# Antibody Fv mutants against a Bacillota acyl carrier protein

The target is acyl carrier protein from Bacillota.

Target sequence: MAFDKIREIIVEQLKVDIDSVTMNTDLLKDLEADSLDAAEILVAIEEEYDIEIPEEEADKFQKVADIVNYVEENR

Starting Fv, numbered sequentially along each chain: VH: EVQLVQSGAEVKKPGSSVKVSCKASGGSLYHYSVSWVRQAPGQGLEWMGAIIPALDTTNYAQKFQGRVTITADESTSTAYMELSSLRSEDTAVYYCARDRPGPHPLDYWGQGTLVTVSS VL: NFMLTQPHSVSESPGKTVTISCTRSSGSITRSFVQWYQQRPGSAPTTVIYEDGKRPSGVPDRFSGSIDSSSNSASLTISGLKTEDEADYYCQSFDRSDRALVFGGGTKLTVL

In silico complex, binder last:
């Protein structure tokens, strides 16, 4: 399931508690990530899953679940 | 396995520029941060800057701002570092290194390129 | 932005334990992961500790990393010292605000 790996990427990138990352977590609001942090996380996810996340799709992401769902549909 | 292969040693005069290349083989630079780190003889490691090709972003250490330019060519999996207005204190081994963007270790290092600046 | 300060040199006998400190000048040491690199003469650095205390594959478990919040420092500990451990050691952290790597000044380890 992509959630576990995506959570690991987020935790390593932001150095936050693993329990603070759930499907309902908002990276910017809940974890104090800025837009560059978010962009770097998505780059790491593209590399992990060998996928492409277009900017217009990325702009729609609000919660971790949005990222997980996109990865599951495009992997 | 990913390997980073750098261009050969160079001897330069003060006031000139040098451009060092760093080619990835067995992998890509696109989704990674490519840092340039130098080391003067007998001295420590000094981070100069990095590029993340996927984000088209560059960041430079304040000490080198205005003299360093870091670029990448996705089609050849090659990064470049150009240092201008060279001085004798710029004599060093220049390394490229690759990591995932952000707070990750530099996992793959090039072999280093000796740049000697002498009159 | 911040600096990382290491002792200039340390030495210890084979079989003994050495600790190399890495002190952060401003902001908490816990804000970003600390990495440790080993560099032998004429070679590029190699990672011996990442994410404060994890070891890459192939690095012996006698290498360990730790964080001390009260002294705002990280430490590399090498137990059971071998002559092959003689090298320069660098700590490194990441400055998120500047998107910059920060290296410590380096520590020369001599195994006598």
């Amino acid at each position: 399931m992509a959630f576990d790996k995506i959570r690991e990427i987020i935790v390593e990138q932001l150095k936050v508690d693993i329990d603070s990352v759930t499907m309902n977590t908002d990276l910017l609001k809940d974890l104090e990530a800025d837009s560059l942090d978010a962009a770097e996380i998505l780059v790491a996810i593209e590399e992990e899953y060998d996928i492409e996340i277009p900017e217009e799709e990325a702009d729609k992401f609000q919660k971790v679940a949005d990222i997980v769902n996109y990865v599951e549909e495009n992997r | 396995e990913v390997q980073l292969v750098q261009s050969g040693a160079e001897v330069k005069k003060p006031g000139s520029s040098v451009k060092v290349s760093c080619k990835a083989s067995g992998g890509s630079l696109y989704h990674y941060s490519v840092s340039w780190v130098r080391q003067a003889p007998g001295q420590g490691l000094e981070w100069m800057g990095a590029i993340i090709p996927a984000l088209d972003t560059t960041n430079y250490a304040q000490k080198f701002q205005g003299r360093v330019t870091i670029t990448a060519d996705e089609s050849t999996s090659t990064a470049y570092m150009e240092l201008s207005s060279l001085r004798s204190e710029d004599t060093a081994v220049y390394y490229c290194a690759r990591d995932r963007p952000g707070p990750h270790p530099l996992d793959y290092w090039g072999q280093g390129t000796l740049v000697t600046v002498s009159s | 932005n911040f600096m990382l300060t290491q002792p200039h040199s340390v030495s210890e006998s084979p079989g003994k334990t050495v600790t190399i400190s890495c002190t952060r000048s401003s902001g908490s040491i816990t804000r970003s992961f600390v990495q440790w690199y080993q560099q032998r003469p004429g070679s590029a650095p190699t990672t011996v500790i990442y994410e404060d205390g994890k070891r890459p594959s192939g690095v012996p478990d006698r290498f360990s990393g730790s964080i001390d919040s009260s002294s705002n420092s990280a430490s590399l500990t090498i137990s059971g010292l071998k002559t092959e451990d003689e090298a320069d050691y660098y700590c490194q952290s990441f400055d998120r605000s500047d998107r910059a790597l920060v290296f410590g000044g380096g520590t020369k380890l001599t195994v006598l």

All structures and binding effects reported here are computed, not measured.

## 1. VH P101Q, VL T30W and VL D52E

In the starting Fv, which is the initial parent sequence, VH Pro101 rests on target Glu40 and makes a backbone hydrogen bond to target Gln13. VL Thr30 and VL Asp52 hold target Lys15 by a backbone hydrogen bond and a salt bridge, respectively. If these changes are made, the Fv is predicted to bind far worse.

The mutant cannot be placed reliably on the target, so its contacts are unknown. Lost proline rigidity or crowding by tryptophan may contribute.

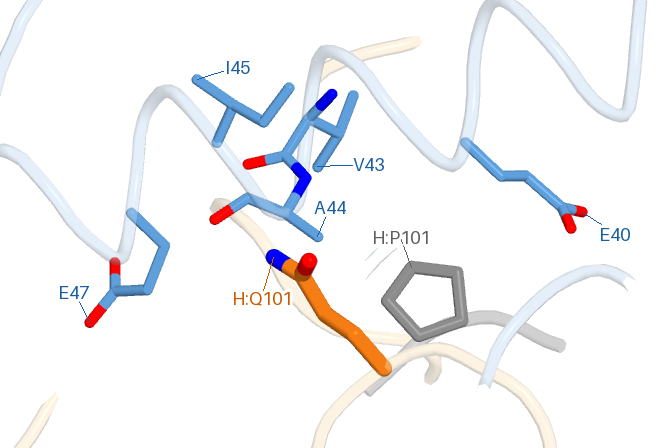
VH P101Q overlaid on the parent pose near target Glu40, Val43 and Ala44, with the old side chain gray, the new one orange and target residues blue. The close-ups each come from a single predicted structure, whose polar contacts are dashed; the text follows the consensus of the predictions, so the two can differ.

## 2. VH G102R, VL S32G and VL D52T

VH Gly102 grazes target Gln13 and Glu40, while VL Ser32 brushes target Lys15, the salt-bridge partner of VL Asp52. Predicted binding under these changes is severely impaired.

No dependable binding geometry emerges. Arginine may not fit where glycine sits, and threonine lacks the charge to pair with lysine.

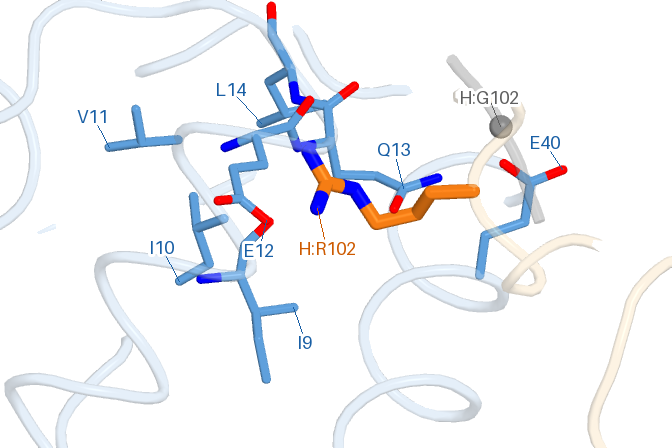
VH G102R overlaid on the parent pose near target Glu12, Gln13 and Glu40.

## 3. VH P103Y and VL S32E

VH Pro103 in CDR-H3 lies against target Gln13, and VL Ser32 in CDR-L1 only just reaches target Lys15. The changes are predicted to stabilize the complex, and this mutant becomes the parent sequence.

VH Tyr103 hydrogen-bonds to target Glu40, and VL Glu32 makes a backbone hydrogen bond to target Lys15. VH Arg100 gains a salt bridge to target Glu48. VL Arg96 now bonds to the backbone of target Gln13, although VH His104 loses its bond to that residue. An acid near the lysine plausibly helps, but neither change is tested alone.

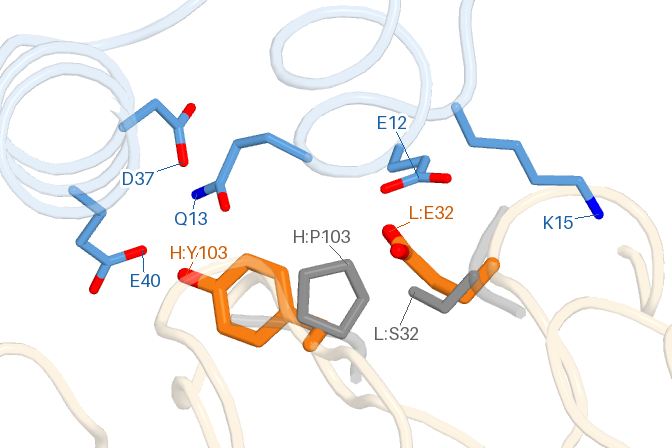
VH P103Y and VL S32E with target Gln13, Lys15 and Glu40.

## 4. VH D99Q and VL D98T

Neither VH Asp99 in CDR-H3 nor VL Asp98 in CDR-L3 touches the target consistently. Replacing them is predicted to make the Fv a tighter binder, and both changes join the parent sequence.

The new residues also make no lasting contact. However, VH Arg100 leaves target Glu48 to pack and form a salt bridge with target Glu12, and it hydrogen-bonds to target Gln13. Removing negative charge may ease repulsion from this acidic target and free the arginine to reorient.

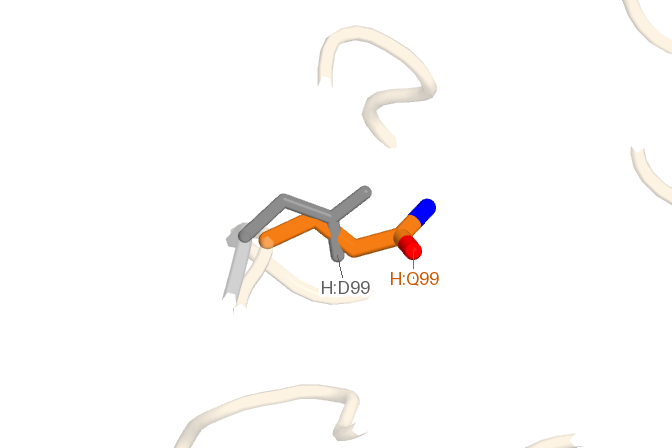
VH D99Q, with no target residue near enough to be drawn.

## 5. VH Y32F, VH Y103P and VL G53N

VH Tyr32 packs against and hydrogen-bonds to target Glu47, VH Tyr103 now leans on target Glu12, and VL Gly53 has no stable contact. The computed consequence for complex formation is a gain, and all three changes are carried into the parent sequence.

VH Phe32 keeps the packing without the hydrogen bond, and VL Asn53 stays unengaged. The restored VH Pro103 lies on target Gln13, and VH His104 recovers its hydrogen bond there. VH His104 and VL Glu51 pack against target Glu12 in place of VH Arg100, while VH Ile52 and VH Leu55 withdraw from target Glu40. Proline may shape CDR-H3 to position the histidine, though its share of the gain is unresolved.

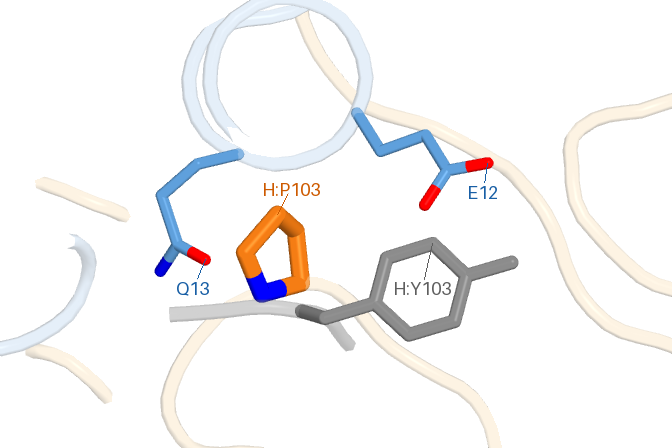
VH Y103P with target Glu12 and Gln13.

## 6. VH L55F, VH R100Q and VL I29M

VH Leu55 covers target Ala39 and Val43, VH Arg100 bonds to target Glu12 and Gln13, and VL Ile29 skims target Lys15. With these changes, the Fv is expected to bind worse, so the parent sequence stays.

VH Phe55 adds contact with target Glu40, but VH Ala54 leaves target Val43. VH Gln100 merely grazes target Ala44 and Glu47, and VL Met29 remains peripheral. Loss of the arginine's salt bridge is the likeliest cost.

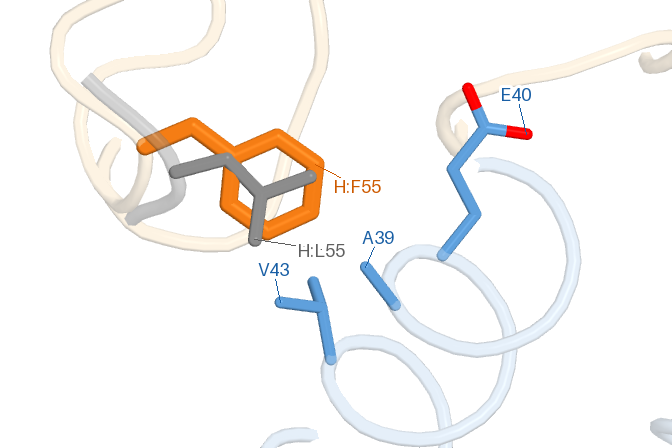
VH L55F with target Ala39, Glu40 and Val43.

## 7. VH F32Y, VH P103K and VL E32S

VH Phe32 rests on target Glu47 and VH Pro103 on target Gln13, while VL Glu32 has a backbone hydrogen bond to target Lys15. Modelled binding is greatly impaired.

VH Tyr32 regains its hydrogen bond, VL Ser32 keeps the backbone bond, and VH Lys103 forms a salt bridge with target Asp37. Yet VH Arg100, Pro101 and His104 all lose their hydrogen bonds to target Gln13. The lysine may pull CDR-H3 out of position, at a cost its ion pair does not repay.

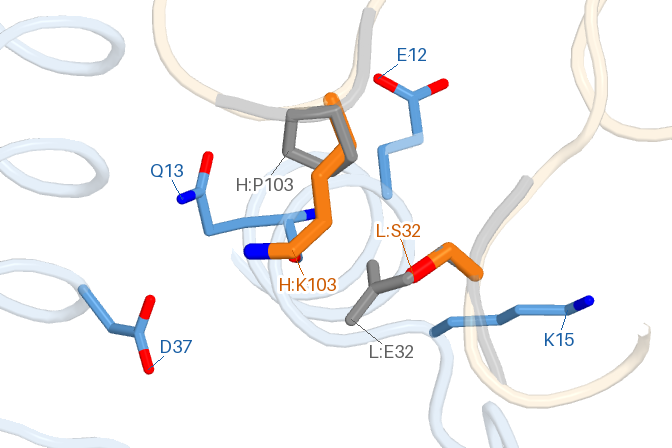
VH P103K and VL E32S with target Gln13, Lys15 and Asp37.

## 8. VH G102Y and VL R99E

VH Gly102 lightly touches target Gln13 and Glu40. VL Arg99 in CDR-L3 lies against target Leu36 and forms salt bridges with target Asp34, Asp37 and Glu40. The changes strongly destabilize the predicted complex.

VL Glu99 faces like charges at target Asp34 and Glu40. VH Tyr102 makes a backbone hydrogen bond to target Gln13, but VH Arg100 and Pro101 lose their bonds to it, and the salt bridge to target Glu12 breaks. Repulsion and loop distortion probably both contribute.

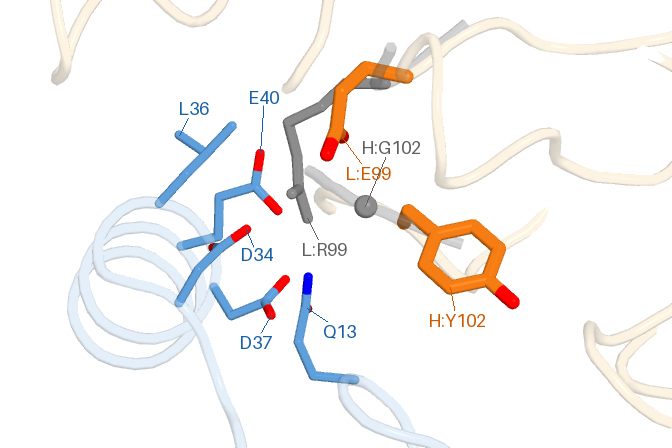
VL R99E and VH G102Y with target Gln13, Asp34, Leu36, Asp37 and Glu40.

## 9. VH G102S and VL E32D

VH Gly102 borders target Gln13 and Glu40, and VL Glu32 makes its backbone bond to target Lys15. The mutant is predicted to be a much looser binder than the parent sequence.

VH Ser102 gains a backbone hydrogen bond to target Gln13, while VH Arg100 and His104 lose their bonds to it. The shorter VL Asp32 scarcely reaches target Lys15, and VL Arg99 releases target Asp34. Together with the arginine and tyrosine mutants, this suggests that VH position 102 needs glycine's size or flexibility, although each carries other changes.

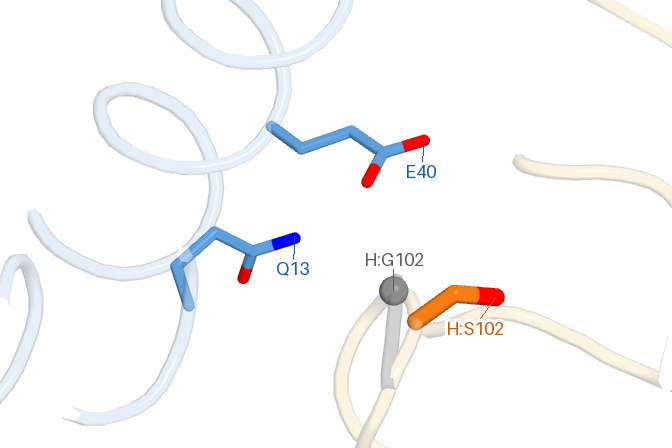
VH G102S with target Gln13 and Glu40.

## 10. VH L55N, VH R100S and VL K54H

VH Leu55 in CDR-H2 sits on target Ala39 and Val43, VH Arg100 engages target Glu12 and Gln13, and VL Lys54 brushes target Glu12. The computed effect on complex formation is a large loss.

VH Asn55 retains only faint contact, VH Ser100 and VL His54 have none that persists, and VH His31 loses its hydrogen bond to target Glu46. A polar amide probably suits the nonpolar helix patch poorly, and removing positive charge likely weakens attraction to the target.

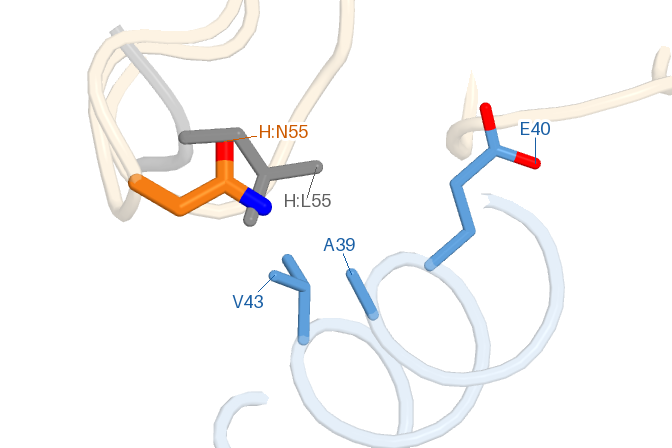
VH L55N with target Ala39, Glu40 and Val43.

## 11. VH R100G and VL F33D

VH Arg100 bonds to target Glu12 and Gln13, and VL Phe33 lies against target Glu12 and Lys15. If both are replaced, the Fv is predicted to bind far worse.

VH Gly100 disengages. VL Asp33 forms a salt bridge with target Lys15, but VL Thr30 and Asp52 lose their bonds to that lysine. The new acid seems only to displace existing partners, while the ring's packing on target Glu12 and the arginine's charge are both lost.

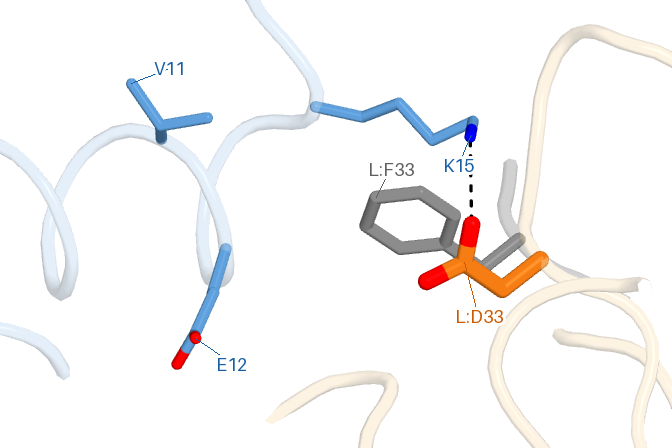
VL F33D with target Val11, Glu12 and Lys15.

## 12. VH A54V and VH P101I

VH Ala54 touches target Val43, while VH Pro101 spans target Gln13 and Glu40. Predicted binding under these changes is sharply impaired.

Both new side chains contact target Val43, and VH Ile101 still meets target Glu40, but its backbone bond to target Gln13 is absent. VH His31 also loses its hydrogen bonds to target Glu46 and Glu47. The added bulk may push the target helix away from CDR-H1.

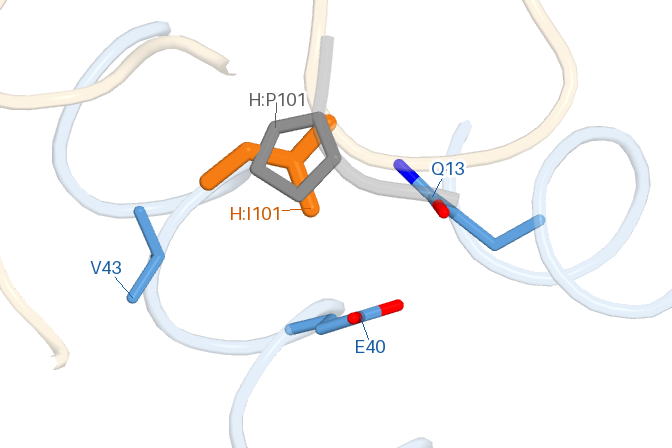
VH P101I with target Gln13, Glu40 and Val43.

## 13. VH P101M, VL D52L and VL R96K

VH Pro101 rests on target Glu40 and, like VL Arg96, hydrogen-bonds to target Gln13. VL Arg96 also pairs with target Asp37, and VL Asp52 with target Lys15. The changes are computed to destabilize the complex severely.

VH Met101 spreads over target Glu40, Val43 and Ala44, and VL Lys96 keeps the salt bridge, but neither bonds to target Gln13, nor does VH Arg100. VL Leu52 leaves target Lys15. Broader packing apparently cannot replace these polar contacts.

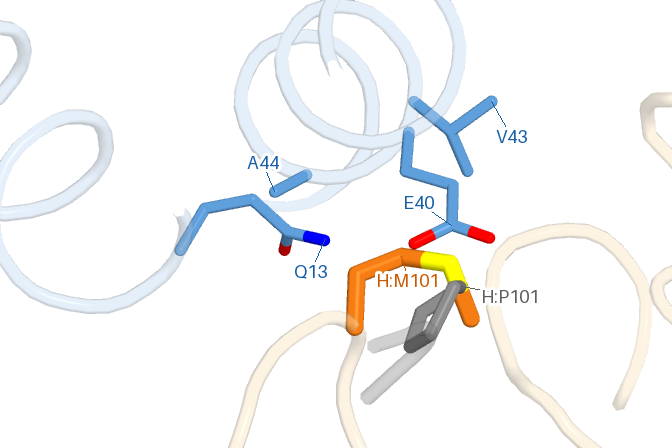
VH P101M with target Gln13, Glu40, Val43 and Ala44.

## 14. VL F33Y and VL R96T

VL Phe33 contacts target Glu12 and Lys15, and VL Arg96 links target Asp37 with the backbone of target Gln13. The mutant is expected to be a far looser binder than the parent sequence.

Its placement is too uncertain for contacts to explain the result. Threonine cannot form the arginine's salt bridge, and the tyrosine hydroxyl may be hard to accommodate.

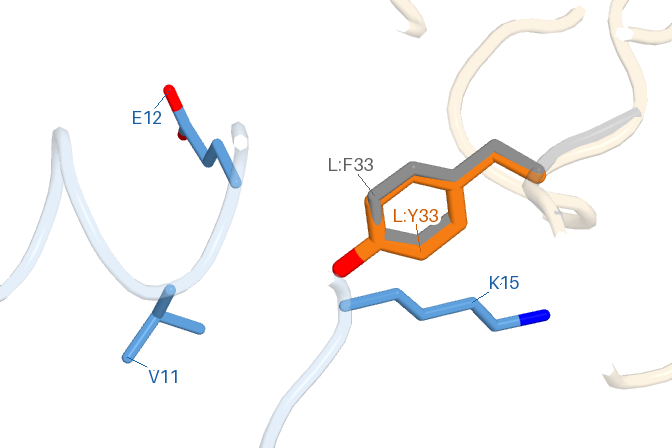
VL F33Y overlaid on the parent pose near target Val11, Glu12 and Lys15.

## 15. VH F32K and VL I29E

VH Phe32 lies on target Glu47, and VL Ile29 skims target Lys15. The changes make essentially no difference to predicted complex formation, and the parent sequence is retained.

VH Lys32 keeps the packing and adds a salt bridge to target Glu47, while VH His31 loses its hydrogen bond there. VL Glu29 remains marginal, and VL Glu51 no longer packs against target Glu12. The gains and losses may cancel.

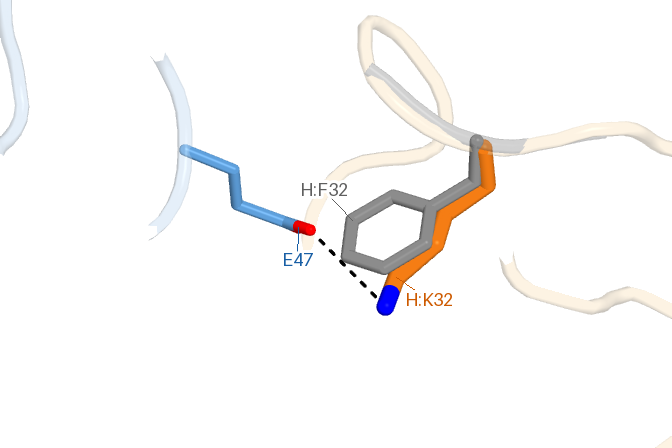
VH F32K with target Glu47.

## 16. VH F32H, VH P101K and VL K54Y

VH Phe32 contacts target Glu47, VH Pro101 engages target Gln13 and Glu40, and VL Lys54 grazes target Glu12. With these changes, the Fv is predicted to bind much worse.

VH His32 preserves the packing, and VL Tyr54 has no persistent contact. VH Lys101 touches target Gln13 and Glu40 without a hydrogen bond or salt bridge. VH Arg100 and His31 also lose their hydrogen bonds to the target. Every mutant lacking VH Pro101 fares poorly, which suggests that its ring organizes the loop, although it is never changed alone.

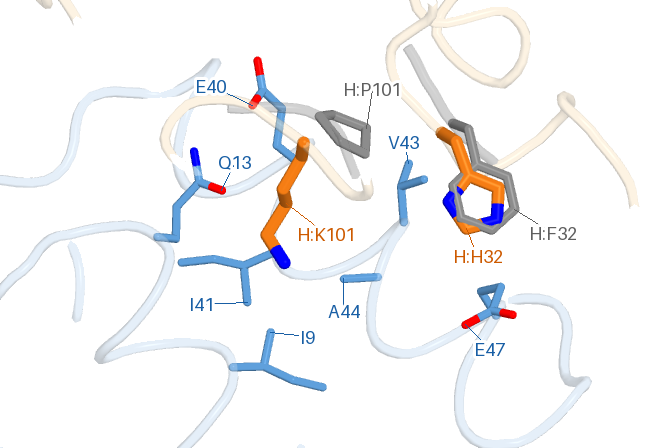
VH P101K and VH F32H with target Gln13, Glu40, Val43 and Glu47.

## Final design and target preferences

Mutant 5 ranks highest and is predicted, with a confidently modelled interface, to bind far better than the starting Fv. It carries VH Y32F and D99Q and VL S32E, G53N and D98T.

Final sequence: VH: EVQLVQSGAEVKKPGSSVKVSCKASGGSLYHFSVSWVRQAPGQGLEWMGAIIPALDTTNYAQKFQGRVTITADESTSTAYMELSSLRSEDTAVYYCARQRPGPHPLDYWGQGTLVTVSS VL: NFMLTQPHSVSESPGKTVTISCTRSSGSITREFVQWYQQRPGSAPTTVIYEDNKRPSGVPDRFSGSIDSSSNSASLTISGLKTEDEADYYCQSFDRSTRALVFGGGTKLTVL

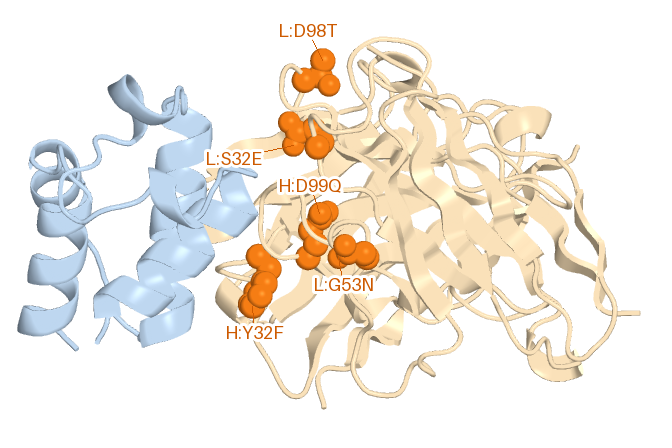
The final complex, with the target pale blue, the Fv pale orange and side chains that differ from the start as orange spheres.

The predictions favor arginines facing the target's acids: VH Arg100 at target Glu12, VL Arg96 at target Asp37, and VL Arg99 among target Asp34, Asp37 and Glu40. They also favor neutral residues at VH 99 and VL 98, which lack direct contacts. Acidic residues belong near target Lys15, where VL Asp52 supplies the salt bridge, VL Thr30 and Glu32 the backbone bonds, and VL Phe33 the aromatic packing.

Around target Gln13, the favored CDR-H3 has VH Pro101, Gly102, Pro103 and His104, with tyrosine also tolerated at 103. The helix patch at target Ala39 and Val43 appears to suit the modest nonpolar side chains of VH Ala54 and Leu55. VH His31 hydrogen-bonds to target Glu46 and Glu47, and VH 32 accepts an aromatic ring or lysine.

The predictions disfavor mutants that replace VH Pro101 or Gly102, remove or reverse an interface arginine's charge, or gain a new contact at the expense of the hydrogen bonds to target Gln13.